The target is translation initiation factor IF-1 from Pseudomonadota, a small protein that helps the bacterial ribosome begin protein synthesis. The site is a patch of strands and loops where hydrophobic side chains lie among acidic and polar ones.

Target sequence: MAKEEMLEFEGVVDEVLPDARCRVKLDNGHMVIAYTSGRMKKNRIRILAGDKVTVEMTPYDLDKGRINFRHKDTRAPTPGSGQRRPPQRRFR

Starting binder, a helical miniprotein of 77 residues: MKKKEKEKIKEIIKKEIKKIIKKIIKLKMGGDAKAEILKKIVKVKVRKVLGGEDDEELVESMYEEVIELMKEFEEKN

This is the structural model for those sequences.
Amino acid sequence: MAKEEMLEFEGVVDEVLPDARCRVKLDNGHMVIAYTSGRMKKNRIRILAGDKVTVEMTPYDLDKGRINFRHKDTRAPTPGSGQRRPPQRRFR
Amino acid sequence: MKKKEKEKIKEIIKKEIKKIIKKIIKLKMGGDAKAEILKKIVKVKVRKVLGGEDDEELVESMYEEVIELMKEFEEKN
Repeated sequence: MAKEEMLEFEGVVDEVLPDARCRVKLDNGHMVIAYTSGRMKKNRIRILAGDKVTVEMTPYDLDKGRINFRHKDTRAPTPGSGQRRPPQRRFR
Repeated sequence: MKKKEKEKIKEIIKKEIKKIIKKIIKLKMGGDAKAEILKKIVKVKVRKVLGGEDDEELVESMYEEVIELMKEFEEKN
């Protein structure tokens, strides 16, 4: 079954907003309001400012999108602000 | 694909893209960003018309035509 025409863009989360929305600055400089997918919510994938994400949009509404993926290596972790540790060596 | 079929596909896609271009030029962003968005839209439209197959040559040919069209619309606004 054919899907709707969807565009994909890479971007960085500028600000996390209420109701599972984020303001994302796309790599091309365009700012969009994107919501997280239900799959990401079900899998407890947290989106934070500075995260690199992939955003889906339709050609018919270029101000809104949906985050369908979070890239993990967007910037160095900040010590003491989360429970993340920088990799010091390979895990198993 | 025959040359005549390719030109018919280009005309179908160009008509749809004209509507989208009018929305793109109103966005608050730089010209490079608008061009990137336009090229992605061309890729999606070509893939849809071809039933899921990619044709990079058709995409580039279409993009060259529609980017000039977008520049014309921007100059008039």

The target's strands supply Leu7, Phe9 and His30, and its loops supply Glu5, Asn28, Pro59, Tyr60 and Leu62. The binder meets them mainly through helix 2, helped by helix 1 and the loop between the two. All structures and binding outcomes described here are computed rather than measured.

## Design 1

L27M/E36S/K40E likely favors complex formation relative to the starting binder. In the binder's loop, Met27 keeps the contact with target Leu62 but gives up target His30. On helix 2, Ser36 retains the hydrogen bond to target Asn28 and also packs against it, while Glu40 stays on target Phe9 without lysine's bond to the target Glu8 backbone.

Binder Ile37 now reaches target His30 and Leu62, and binder Ile20 reaches target Pro59. This broader packing may explain the gain, and all three changes are carried forward.

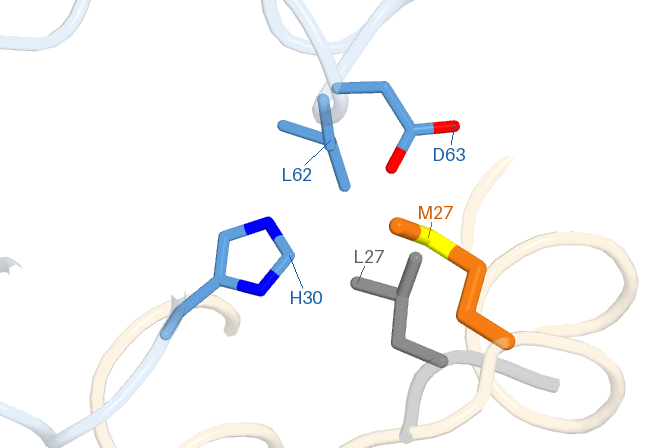
L27M beside target His30, Leu62 and Asp63, with the old side chain in gray, the new one in orange and target residues in blue. Each close-up shows one of several predicted models, with close polar atoms joined by dashes; the discussion ignores those that don't recur across predictions.

## Design 2

The A33S/E40D variant may well bind far less tightly than the best design so far, and is set aside. Before these helix 2 changes, Ala33 rests on target Asn28 and Glu40 on target Phe9. The variant cannot be placed reliably on the target, so its contacts are unknown. Serine may crowd a close fit, or aspartate may be too short to cover the aromatic ring.

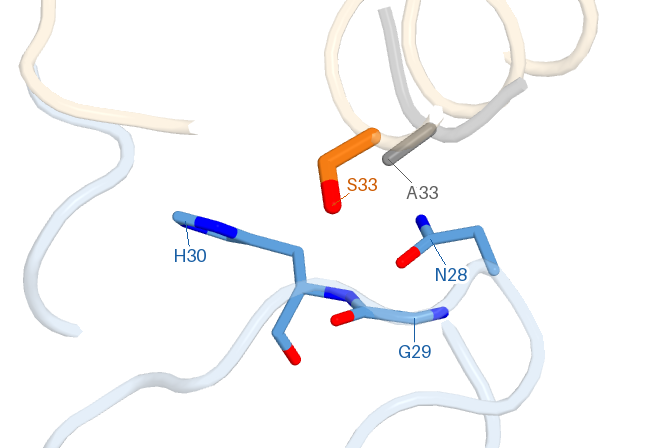
A33S with target Asn28, Gly29 and His30.

## Design 3

K8R/D32R in the binder is expected to raise affinity for the target, and both changes are kept. Position 8, on helix 1, makes no lasting contact with either side chain. On helix 2, Arg32 just grazes target Asn28, where aspartate has no stable partner. These contacts explain little, although replacing a negative charge with a positive one near target Asp27 is plausibly helpful.

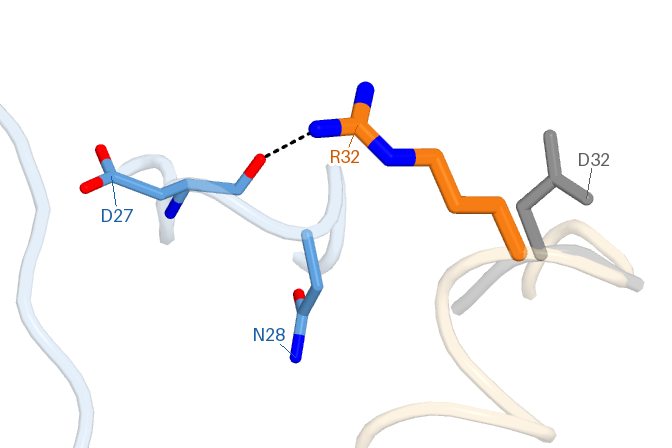
D32R with target Asp27 and Asn28.

## Design 4

The prediction for M29P/E40D is much poorer binding, so neither change is kept. In the best design so far, loop residue Met29 lies against target His30 and binder Glu40 against target Phe9, but the variant yields no dependable arrangement. Proline may distort the loop while removing a long packing side chain. The recurrence of E40D casts suspicion on aspartate without isolating it.

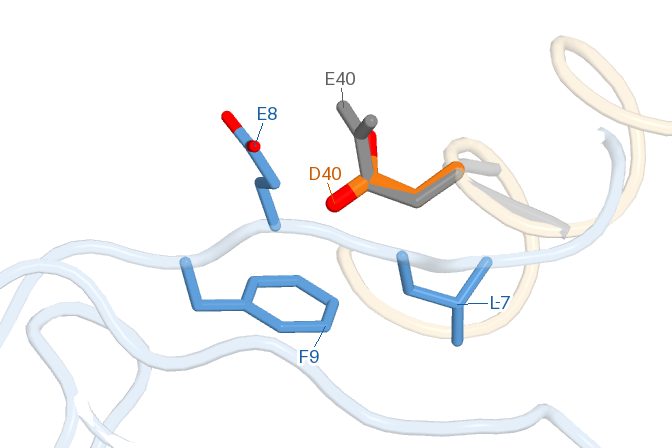
E40D laid onto the earlier design's pose, with target Leu7, Glu8 and Phe9.

## Design 5

For the binder carrying S36L/K45Y, modelled association is strongly disfavored relative to the best design so far, which stands. On helix 2, Leu36 still touches target Asn28 but cannot form serine's hydrogen bond. Tyr45 preserves the bond to target Tyr60 and adds packing on target Pro59, yet forfeits lysine's salt bridge to target Glu5.

Binder Ile20 also leaves target Tyr60, and binder Ala33 leaves target His30. The new packing apparently cannot repay these losses.

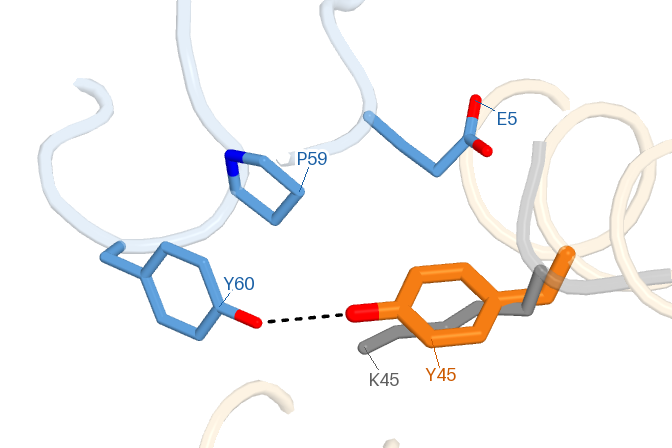
K45Y with target Glu5, Pro59 and Tyr60.

## Design 6

Predicted binding strength for R32N/V44N is lower than for the best design so far, and the pair is dropped. Binder Asn32 brushes target Asn28 as arginine does, but carries no charge. On helix 2, Asn44 keeps target Leu7 and trades valine's contact with target Glu5 for a hydrogen bond to the target Met6 backbone.

Binder Lys45 loses its bond to target Tyr60, and binder Lys48 its packing on target Glu5. A polar amide may suit the neighboring leucine less well than valine does.

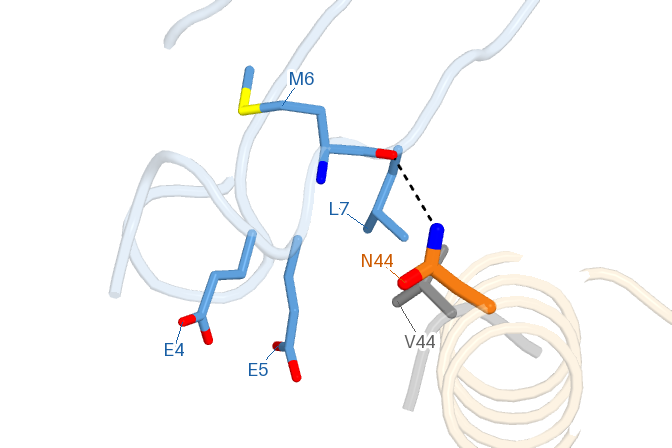
V44N with target Glu4, Glu5, Met6 and Leu7.

## Design 7

I24A/K45F likely disfavors complex formation and is not retained. On helix 1, Ile24 packs against target Leu62, which alanine scarcely reaches. Binder Phe45 lies on target Pro59 but makes neither the salt bridge to target Glu5 nor the hydrogen bond to target Tyr60. As with tyrosine, a neutral ring seems a poor substitute for lysine here, though the alanine may share the cost.

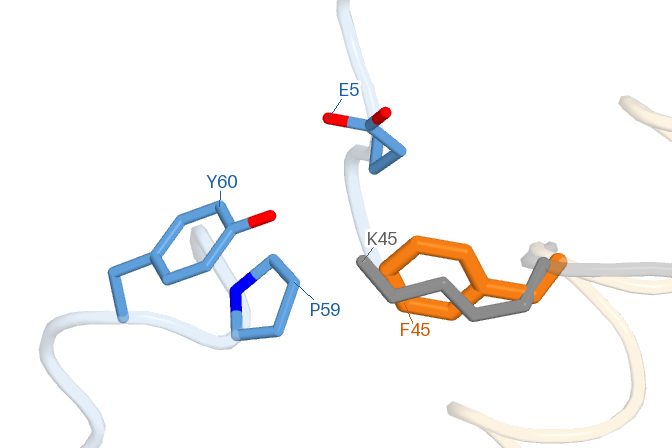
K45F with target Glu5, Pro59 and Tyr60.

## Design 8

The K23Y/K45R variant is predicted to bind about as tightly as the best design so far, and does not replace it. On helix 1, Lys23 bonds to the target Tyr60 backbone, whereas Tyr23 bonds to the target Leu62 backbone and lies across target Tyr60, Asp61 and Leu62. Binder Arg45 keeps the salt bridge to target Glu5 and packs against it, but loses the bond to target Tyr60.

Binder Glu40 gains target Leu7, and binder Glu16 no longer sits near the like charge of target Glu5. However, binder Ala33 and Ile37 lose target His30, so gains and losses may cancel.

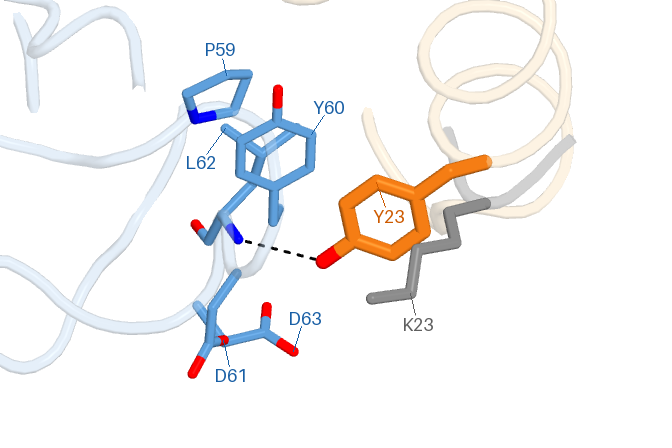
K23Y with target Pro59, Tyr60, Asp61, Leu62 and Asp63.

## Design 9

R32V/E40K in the binder is expected to lower affinity, and is discarded. Binder Val32, like arginine, only skims target Asn28. Binder Lys40 stays on target Phe9 and recovers its original hydrogen bond to the target Glu8 backbone, so the contacts do not account for the decline. Losing the positive charge near target Asp27 is one possible cause.

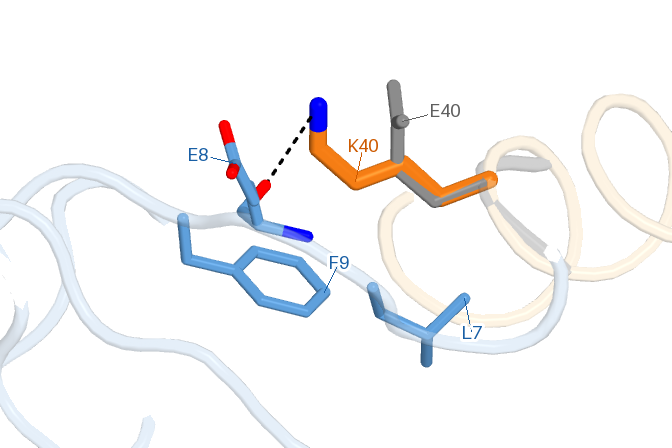
E40K with target Leu7, Glu8 and Phe9.

## Design 10

The computed result for E40V/K48Y is poorer binding, leaving the best design so far unchanged. Binder Val40 keeps target Phe9 and adds target Leu7. Farther along helix 2, Tyr48 still packs against target Glu5 but lacks lysine's salt bridge to it. The lost charge pair may outweigh the added hydrophobic contact, though the two effects cannot be separated.

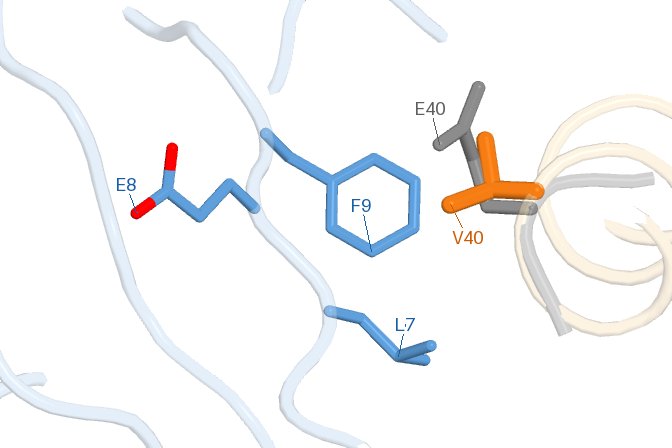
E40V with target Leu7, Glu8 and Phe9.

## Design 11

For the binder carrying A33N/K45E, predicted association is strongly disfavored, and the changes are rejected. Beforehand, binder Ala33 fits against target Asn28 and His30, and binder Lys45 engages target Glu5 and Tyr60. No trustworthy bound structure emerges afterwards. Glutamate would plausibly turn attraction to target Glu5 into repulsion, and asparagine may not fit the space alanine occupies.

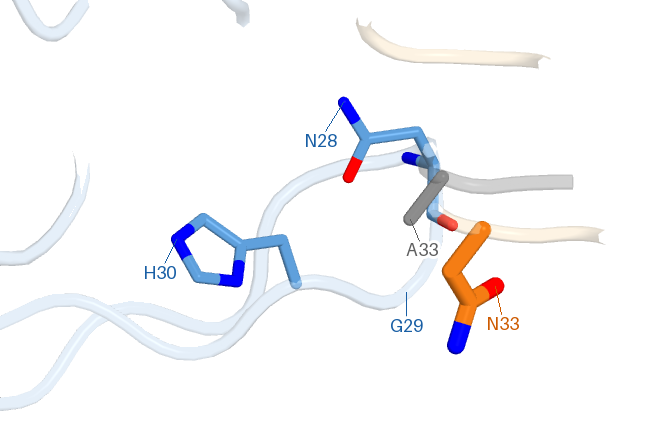
A33N with target Asn28, Gly29 and His30.

## Design 12

Modelled binding strength for E11R/G31Q/I41V/V49Y seems higher than for the best design so far, and all four changes are carried forward. On helix 2, Val41 touches target Leu7 and Pro59 just as isoleucine does. Position 11 on helix 1 and positions 31 and 49 on helix 2 make no persistent target contact before or after. The contacts therefore leave the gain unexplained.

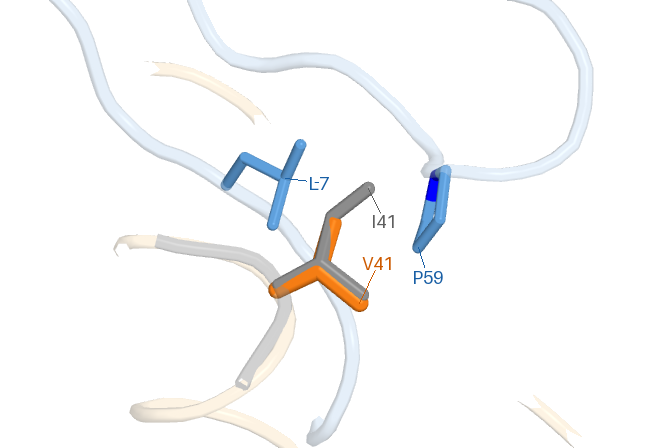
I41V with target Leu7 and Pro59.

## Design 13

I20R/M29E likely disfavors complex formation severely, and is not adopted. On helix 1, Ile20 covers target Pro59 and Tyr60, while binder Met29 covers target His30. With both replaced, the binder's position on the target is uncertain. Each change puts a charge where a nonpolar side chain packs, and the cost of stripping water from those charges may be responsible.

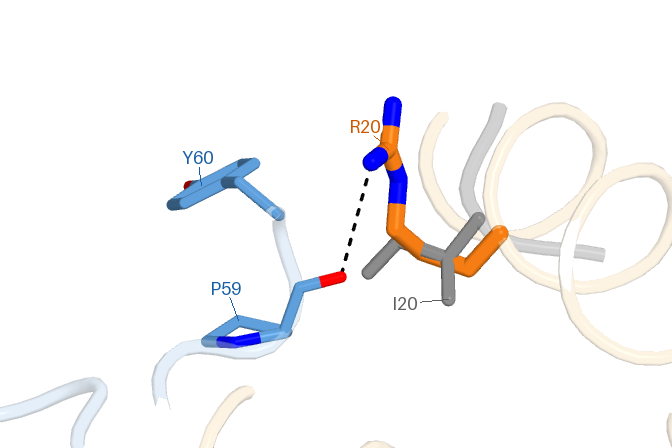
I20R with target Pro59 and Tyr60.

## Design 14

The D54E/E68A variant is computed to bind about as tightly as the best design so far, which remains in place. Binder position 54 lies in a loop and position 68 on helix 3. Neither engages the target steadily with its old or new side chain, consistent with the neutral result.

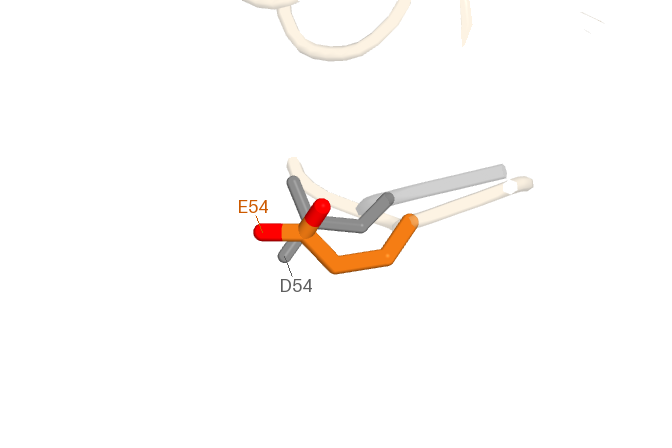
D54E, with no target residue near enough to be drawn.

## Design 15

I20G/A33Q in the binder is expected to lower affinity sharply, and is set aside. Binder Ile20 ordinarily meets target Pro59 and Tyr60, and binder Ala33 meets target Asn28 and His30, but the variant has no well-defined binding mode. Glycine removes the packing side chain and tends to weaken helices, while glutamine may be too bulky. Either could disrupt the interface.

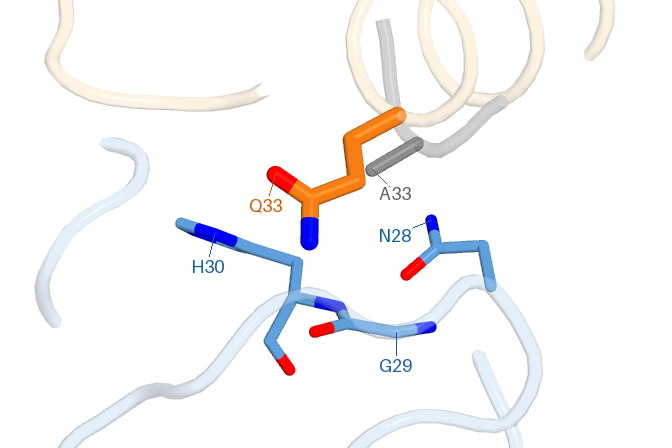
A33Q with target Asn28, Gly29 and His30.

## Design 16

The prediction for I24M/N77Q is improved binding, and both changes are kept. Binder Met24 touches target Leu62 more lightly than isoleucine does, and the terminal position 77 has no sustained contact in either form. Binder Arg32 gains a hydrogen bond to the target Asn28 backbone, while binder Ile20 loses target Pro59 and binder Lys23 loses its bond to the target Tyr60 backbone. A small shift in seating may help, but the contacts give no clear cause.

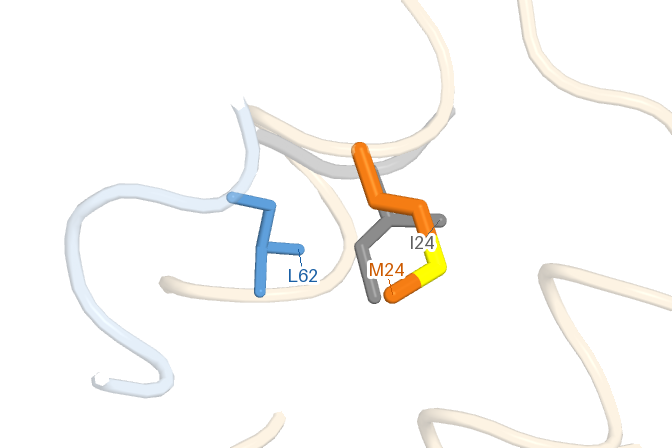
I24M with target Leu62.

## What the target asks of a binder

Design 16 is the best overall, with predicted binding far better than that of the starting binder and a confidently modelled interface. It combines the changes of designs 1, 3, 12 and 16.

Final sequence: MKKKEKERIKRIIKKEIKKIIKKMIKMKMGQRAKASILKEVVKVKVRKYLGGEDDEELVESMYEEVIELMKEFEEKQ

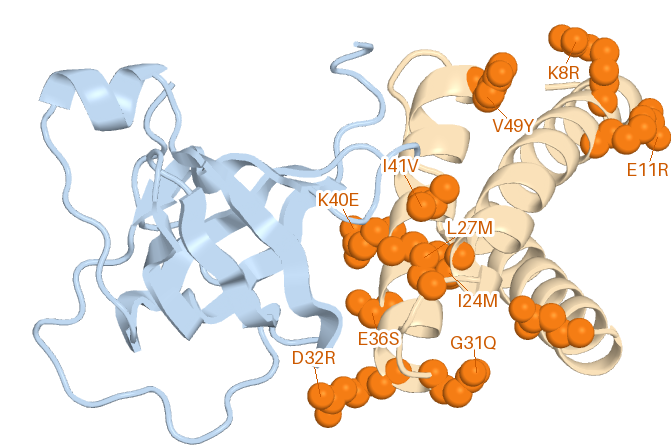
The whole final complex, with the target in pale blue, the binder in pale orange and side chains that differ from the start as orange spheres.

The predictions favor a nonpolar center on binder helix 2, with Ile37 against target Phe9, His30 and Leu62, Val41 against target Leu7 and Pro59, and Val44 against target Glu5 and Leu7. Binder Ile20, Met27 and Met29 extend this surface over target Tyr60, Leu62 and His30, respectively.

Around target Asn28, they favor a binder with a small alanine at 33, a hydrogen-bonding serine at 36 and an arginine at 32. Target Glu5 appears to call for positive charges at binder positions 45 and 48, where lysine serves at both and arginine seems tolerated at 45. Glutamate at binder position 40, lying on target Phe9, features in every improved design.

The predictions argue against enlarging binder Ala33, shortening Glu40 to aspartate, making Val44 polar, replacing Ile20 or Met29 with charged or backbone-disrupting residues, or removing the positive charges that face target Glu5. Because every design carries several changes, these preferences are inferences from combinations, and they are firmest where a pattern recurs, as at binder positions 33 and 45.